The target was a Tudor domain-containing protein from Attini, or possibly one domain of it.

Target sequence: MAVRVVKVDSSTMFWVQLKTGSEDLQDLLEELTRRMTRRGHMLHHPDHIVVGELVAIHENRGWQRGIITDVNGDGTVAISLRDWGCNVERRLFEVYILEDRFCQLKWQGIPCRLAHTAPFSGPSWPRKARDLTRFLINQQEGRMSILRTIKNEAALIKLEIRSGGDAREYHQIDMKETLIILGYAQQ

Starting binder sequence: MDEEIRKAKALVKLFNKRLKDYKKAIDDSDDDDDDDFVLLIQFTSMYNNLKKLLAQLQRKRRS

This is the structural model for those sequences.
């Protein structure tokens, strides 16, 4: 299935969006932005700021939907933008009600873990391996094969990236094999 | 054709493209971050090592 990598957390953990869902997300976010910028209306804050509350916030060039993941004692909250795999912090006055109509689309961000791939040595990936992974796949298109889903966490996947060229042959590059070839991973 | 040579060739092409894109992004940015140059040196070294690996595989196949 065709995907775009939207966030890289480590050499084996990243977020993708399905290419087939890109128009639905764009339409939702444009409508949300129109609703939140409607002239002559006051925006409303949630009655209750609790973990799990769905909210609207302004982020980057538009309005985004998110879910509160932590309520800090200093008047800030942690918010997960699950369409993108991003986490942000906001003050309470920056957080608004997300109307039910914007909650109907499933979260477009898919958390992924690269299957059968472990660091070459030790329990964690060195910084160079993460930097390499971001260098190769961040904000790039690829093909995902789902091996299974890990309940309430991530999809366990094979990821392939095209090497490019307009020749009749397209070379797909397996991300696990790349990490192994460069000495960062083992099977 | 040897599968290992095919995979190494494809990876060399990908690395070359990512390096060109990375160099262009650094040149287009006015942010002179020393970390960008450290990463450029690191990725260039990885690319050169990958090319050496490909050459070794090609020599081994001929012998």
């Amino acid at each position: 299935m065709a995907v775009r990598v939207v966030k890289v957390d480590s050499s084996t953990m990243f977020w993708v969006q399905l290419k087939t869902g890109s128009e639905d997300l764009q339409d939702l976010l444009e409508e949300l932005t129109r609703r939140m910028t409607r002239r002559g209306h006051m925006l409303h804050h949630p009655d209750h700021i609790v973990v799990g509350e769905l909210v609207a916030i302004h982020e980057n060039r538009g309005w985004q939907r998110g879910i509160i993941t932590d309520v800090n004692g200093d008047g800030t909250v942690a918010i997960s933008l699950r369409d993108w795999g991003c986490n942000v912090e906001r003050r309470l006055f920056e957080v608004y009600i997300l109307e039910d109509r914007f909650c109907q689309l499933k979260w477009q961000g898919i958390p992924c873990r690269l299957a059968h791939t472990a660091p070459f040595s030790g329990p964690s990936w060195p910084r160079k391996a993460r930097d390499l992974t971001r260098f190769l796949i961040n904000q790039q298109e690829g093909r995902m094969s789902i091996l299974r889903t890990i309940k309430n966490e991530a999809a366990l996947i094979k990821l392939e990236i095209r090497s490019g060229g307009d020749a009749r042959e397209y070379h797909q590059i397996d991300m696990k094999e790349t990490l192994i070839i460069l000495g960062y991973a083992q099977q | 054709m040897d599968e290992e040579i095919r995979k190494a060739k494809a990876l060399v092409k990908l690395f070359n493209k990512r390096l060109k894109d990375y160099k262009k992004a650094i040149d287009d940015s006015d942010d002179d971050d020393d970390d960008d140059f450290v990463l450029l040196i690191q990725f260039t070294s990885m690319y050169n090592n990958l090319k050496k690996l490909l050459a070794q595989l090609q020599r081994k196949r001929r012998s």

All structures and changes in binding described here were predicted by computation, not measured.

Candidate 1 introduced K7->S + L11->Y + F43->A into the starting design, the initial baseline, and was predicted to be strongly detrimental to binding. No reliable bound arrangement emerged. In the baseline, K7 had formed a salt bridge with target E177, L11 had rested against target T178, and F43 had covered target D131, L132 and F135. Lost charge, added bulk or lost aromatic surface could each have contributed.

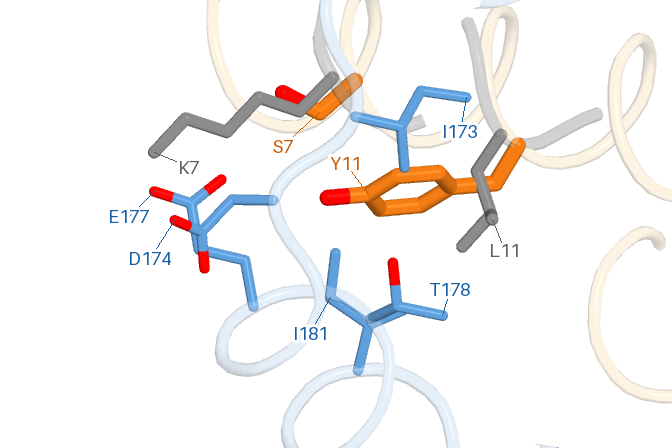
Binder edits L11->Y and K7->S near target I173, E177, T178 and I181, with old side chains in gray, new ones in orange and target residues in blue. These views use one predicted model apiece and draw its polar contacts as dashes; the text counts only contacts that most of the models share.

Carrying A10->N, candidate 2 formed a predicted interaction that roughly matched that of the baseline. In the binder's first helix, A10 had touched target H171 and I173, whereas N10 kept only I173. The position appeared to accept a small polar side chain without benefiting, and the baseline was retained.

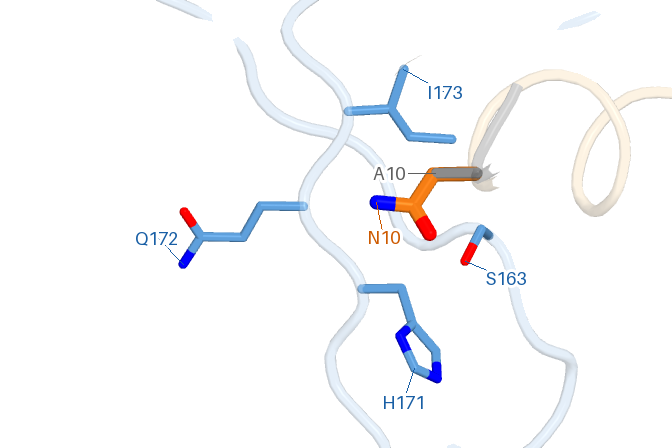
Binder edit A10->N beside target S163, H171 and I173.

Under A10->Y + L11->I + R18->K in candidate 3, the predicted interaction was strongly disfavoured. The complex could not be modelled with confidence. Binder R18 had lain against target F135, L136 and Q140, hydrogen bonding to Q140 and the L136 backbone. Lysine may have been unable to replace that guanidinium group, although the larger residue at 10 and the altered branching at 11 could also have interfered.

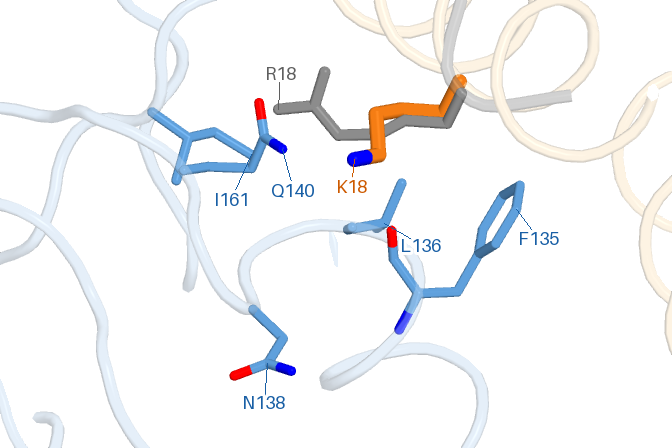
Binder edit R18->K near target F135, L136 and Q140.

As far as binding the target went, A10->P in candidate 4 was predicted to be neutral. P10 preserved the contacts with target H171 and I173, while binder F15 lost touch with target L136. Proline usually strains a helix, but no overall penalty was apparent here. The starting design remained the baseline.

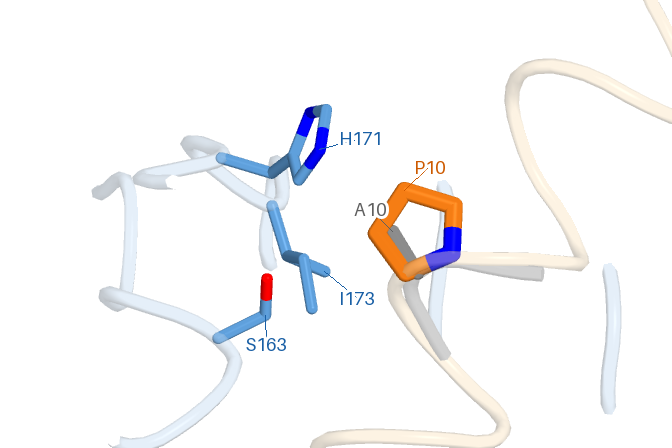
Binder edit A10->P beside target S163, H171 and I173.

With Q42->W, candidate 5 was expected to bind more strongly than the baseline. In the binder's second helix, Q42 had reached only target K128, whereas W42 also met L132 and Y184. Binder M46 moved from target Y184 onto L132 and L182, and binder L14 gained a backbone-to-backbone hydrogen bond with target S163. The broad indole ring probably covered nonpolar surface that glutamine had left exposed. This candidate became the baseline.

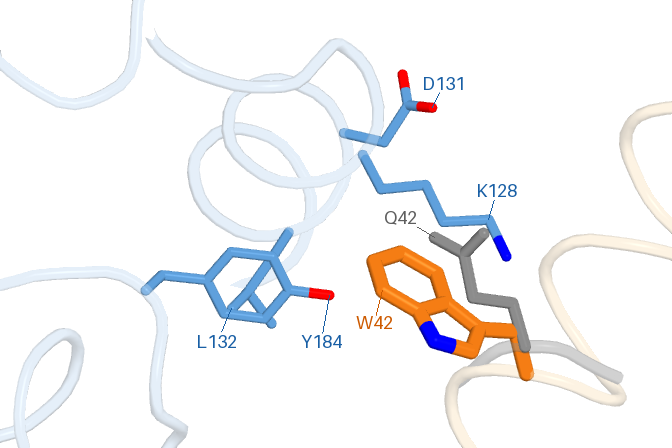
Binder edit Q42->W among target K128, D131, L132 and Y184.

Under A10->N + W42->E + R62->A in candidate 6, modelled binding was disfavoured. E42 formed a salt bridge with target K128 but gave up L132 and Y184, and the changes at binder M46 and L14 were reversed. N10 touched target H171 as well as I173, and position 62 had no persistent contact in either form. Since A10->N alone had been neutral earlier, loss of the indole was the likeliest cause.

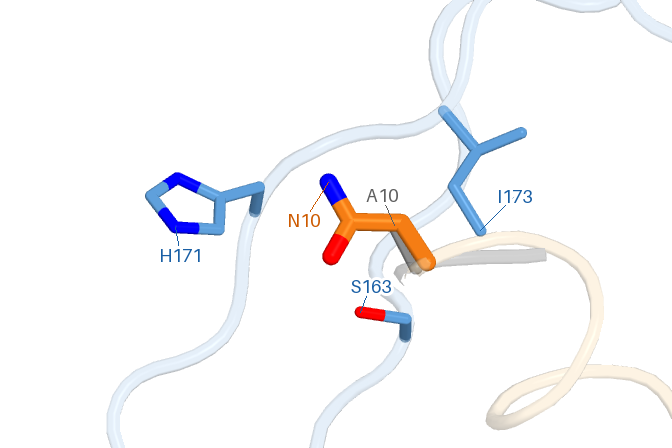
Binder edit A10->N near target S163, H171 and I173.

In candidate 7, L19->M + F43->M + L50->V was predicted to be highly detrimental. M19 still met target F135, and M43 kept L132 and F135 but lost D131. The shorter V50 only grazed target L182, against which L50 had packed. Binder L39 and M46 also lost target D131 and L132, respectively. Packing along the second helix seemed to have loosened, though no single edit could be blamed.

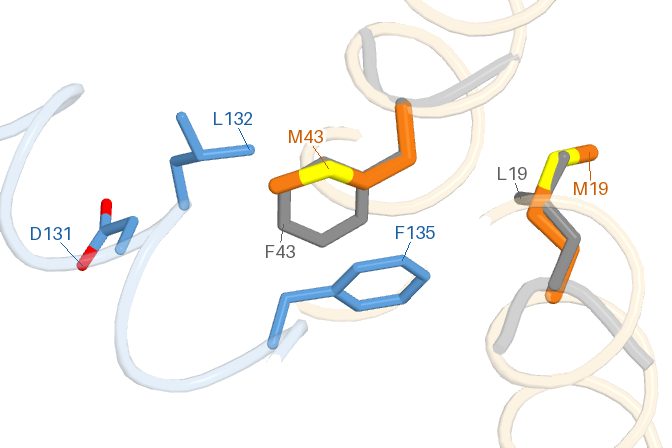
Binder edits F43->M and L19->M near target D131, L132 and F135.

Carrying D35->F, candidate 8 formed a weaker predicted interaction than the baseline. Neither residue at this position in the second helix made lasting contact with the target, so the contacts did not explain the decline. The edit was discarded.

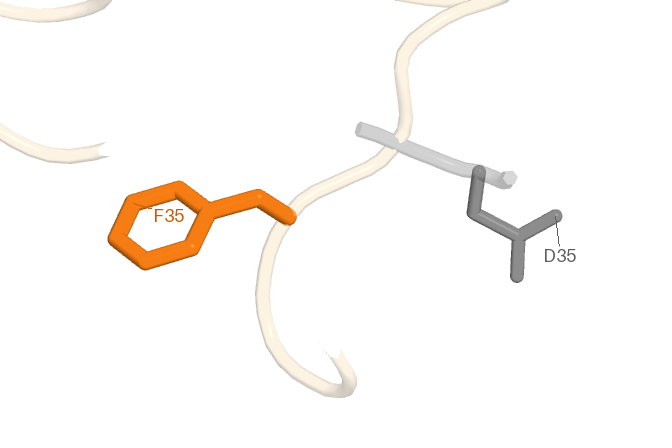
Binder edit D35->F, with the old binder superimposed on the new pose and no target residue near enough to be drawn.

Under F43->A in candidate 9, the computed interaction was heavily disfavoured. A43 retained target F135 but no longer reached D131 or L132, and binder L39 and M46 again lost their contacts with those two residues. This isolated edit suggested that, in this baseline, the phenyl ring both covered target surface and helped seat its neighbours.

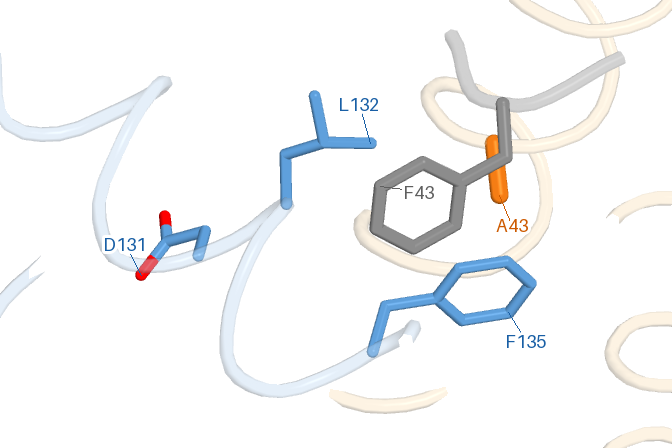
Binder edit F43->A facing target D131, L132 and F135.

For candidate 10, L11->I + F15->L + L39->Y was predicted to be neutral. I11 added target L182 to the existing T178 and I181 contacts, and Y39 gained a hydrogen bond to target D131. However, L15 only brushed target F135, L136 and L182, where F15 had packed, and binder F43 and L50 lost target D131 and L182, respectively. Gains and losses may have cancelled, and the baseline was kept.

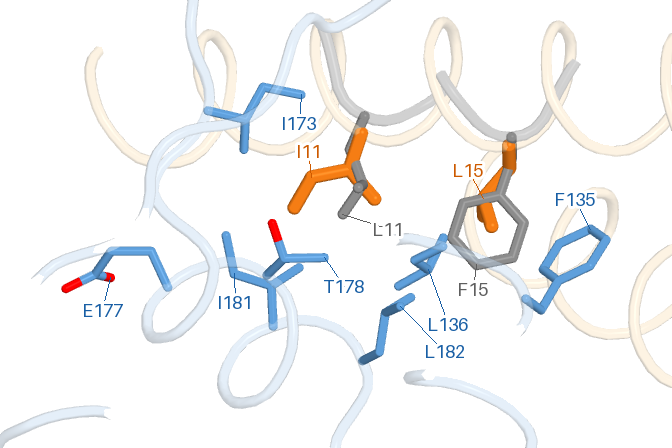
Binder edits L11->I and F15->L near target F135, L136, T178, I181 and L182.

With K7->H + K17->L + F43->M, the expected binding of candidate 11 was comparable to that of the baseline. H7 exchanged the salt bridge to target E177 for packing against I173, E177, T178 and I181 and a hydrogen bond to the D174 backbone. L17 came only lightly against target S163 and G164, and M43 again kept L132 and F135. Methionine at 43 was therefore tolerable in this combination, perhaps offset by H7. None of these edits was retained.

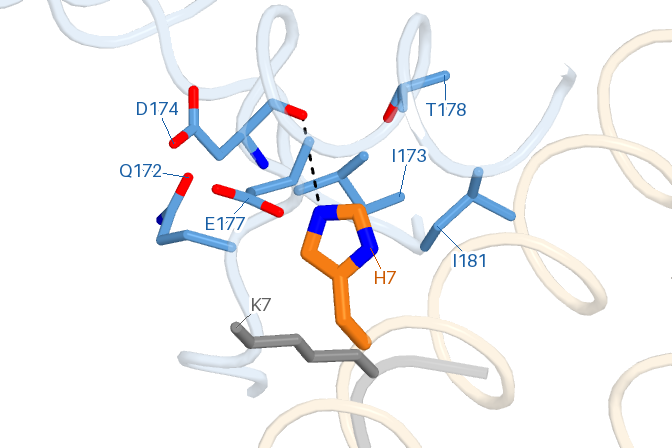
Binder edit K7->H near target I173, D174, E177, T178 and I181.

Under K13->R + R18->M + Y22->R in candidate 12, predicted binding was sharply disfavoured. No dependable pose was obtained. Binder K13 had only skimmed target S163 and E169, but methionine could not reproduce the side-chain hydrogen bonds of R18, and Y22->R removed an aromatic partner of target F135. As in candidate 3, replacing R18 coincided with an uncertain complex, though again alongside other edits.

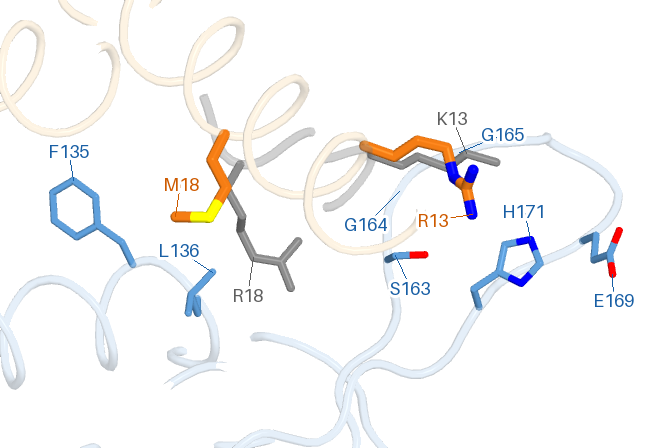
Binder edits R18->M and K13->R near target F135, L136, S163 and E169.

In candidate 13, L14->Y was computed to be neutral for binding. Y14 kept target L136, S163 and I173, extended to I161 and R162, and hydrogen bonded to the L136 backbone, while the backbone bond to S163 disappeared. Binder R18 lost its bonds to target L136 and Q140 and bonded to the F135 backbone instead. Tyrosine seemed to gain contacts at the arginine's expense, and the baseline stood.

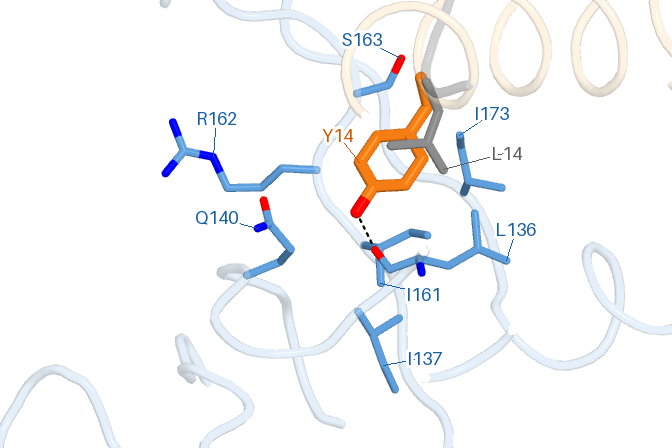
Binder edit L14->Y among target L136, Q140, I161, R162, S163 and I173.

Carrying L11->V + K17->E + Q56->R, candidate 14 formed a stronger predicted interaction than the baseline. V11 kept target T178 and I181 and added L182. Whereas K17 had made no stable contact, E17 lay against target S163 and hydrogen bonded to it and to the G164 backbone. Position 56 stayed off the interface. Binder L14 lost target L136 and S163, while binder M46 regained target Y184. The carboxylate's hydrogen bonds and the compact valine plausibly helped, but neither was tested alone. All three edits entered the baseline.

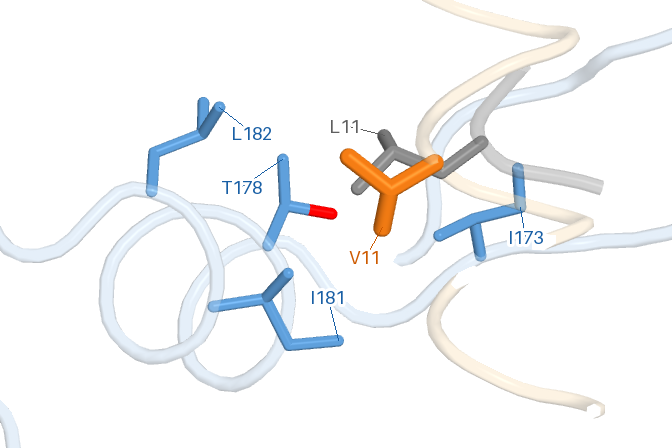
Binder edit L11->V near target I173, T178, I181 and L182.

Under A8->V + A10->N + F43->L in candidate 15, the modelled interaction was favoured. V8 settled against target I181, which alanine had scarcely reached, and N10 kept target I173. L43 contacted only target F135, giving up D131 and L132, and binder L39 lost D131 too. Meanwhile, binder L14 and M46 recovered target L136 and L182, respectively. Better nonpolar packing at these sites may have outweighed the smaller footprint at 43. The combination became the baseline.

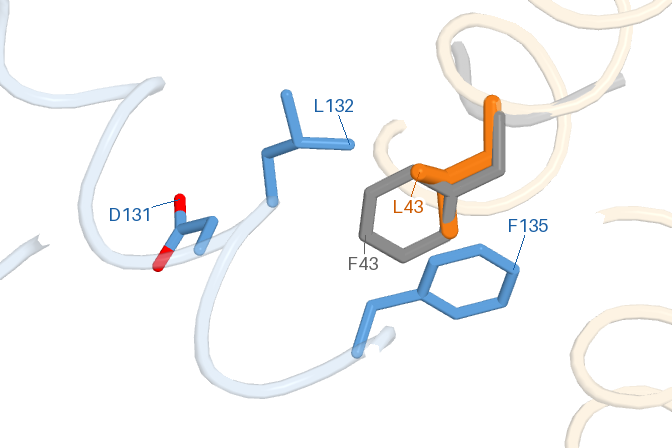
Binder edit F43->L facing target D131, L132 and F135.

As for candidate 16, F37->K + W42->E + L43->A was predicted to be neutral. Position 37 made no sustained contact before or after. E42 lost target L132 and Y184, kept K128 and formed a salt bridge with R127, although it sat near the like-charged D131. A43 still touched target F135, and binder L39 gained both D131 and F135. These new contacts may have compensated for the smaller side chains. In contrast to candidate 9, alanine at 43 was tolerated here, but the baseline was unchanged.

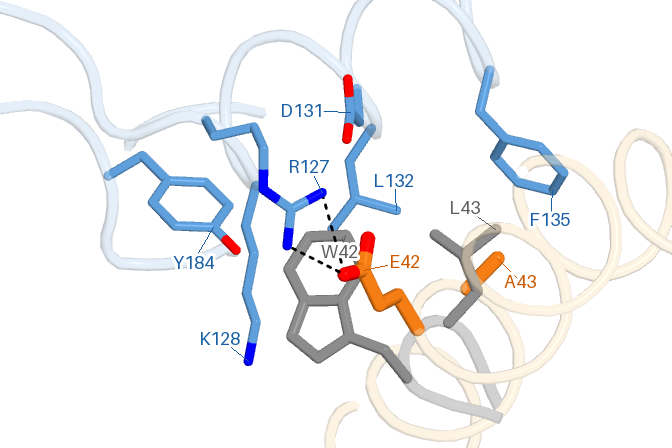
Binder edits W42->E and L43->A near target R127, K128, D131, L132, F135 and Y184.

With V11->L + W42->E + M46->T, candidate 17 was expected to bind more weakly than the baseline. L11 met the same target residues as valine: T178, I181 and L182. E42 made no salt bridge and only grazed target K128, while T46 lost target Y184 and hardly reached L132 and L182. Shortening both second-helix side chains probably uncovered this nonpolar patch, and the candidate was set aside.

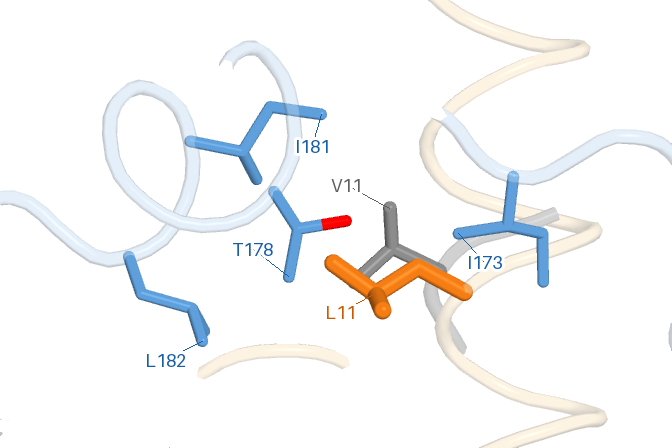
Binder edit V11->L near target I173, T178, I181 and L182.

Under K13->D + W42->E + N49->D in candidate 18, predicted binding was strongly disfavoured. Position 13 remained in marginal contact with target S163, and position 49 had no steady partner. E42 again lost target L132 and Y184 and barely met K128, while binder M46 lost target L182. Uncompensated loss of the indole probably contributed, as might the added negative charge, but the contacts did not fully explain the size of the decline.

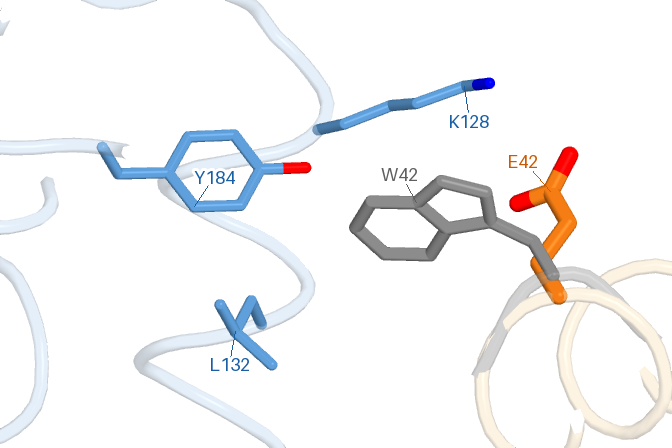
Binder edit W42->E near target K128, L132 and Y184.

The best design overall was candidate 15, which carried A8->V + A10->N + L11->V + K17->E + Q42->W + F43->L + Q56->R relative to the start. It was predicted to bind far better than the starting design, with a confidently modelled interface.

Final binder sequence: MDEEIRKVKNVVKLFNERLKDYKKAIDDSDDDDDDDFVLLIWLTSMYNNLKKLLARLQRKRRS

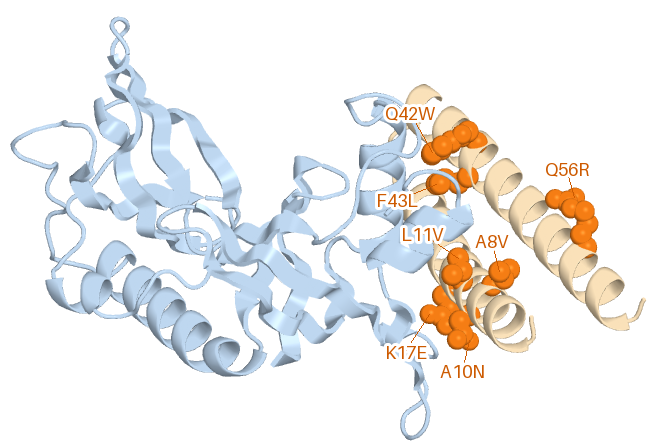
The whole final complex, with the target in pale blue, the binder in pale orange and side chains that differ from the start as orange spheres.

Overall, the predictions favoured broad nonpolar coverage of target L132, F135, L136, I181, L182 and Y184, flanked by polar contacts. On the binder's first helix, this meant compact aliphatic residues at 8 and 11 against target I181, leucine at 14 against target L136 and I173, and F15, L19 and Y22 around target F135. The polar contacts came from R18 to target Q140 and the L136 backbone, E17 to target S163 and G164, and K7 to target E177. Binder position 10 accepted alanine, asparagine or proline.

On the second helix, the predictions favoured tryptophan at 42, the only edit to improve modelled binding on its own, with the long nonpolar M46 and L50 reaching target L182. Position 43 suited a hydrophobic residue against target F135, with the size required depending on the rest of the design. The changes to avoid were shrinking F43 to alanine in isolation and, on the evidence of combined edits, replacing R18, shortening M46 or L50, or exchanging W42 for glutamate, which was at best neutral even when it formed a salt bridge.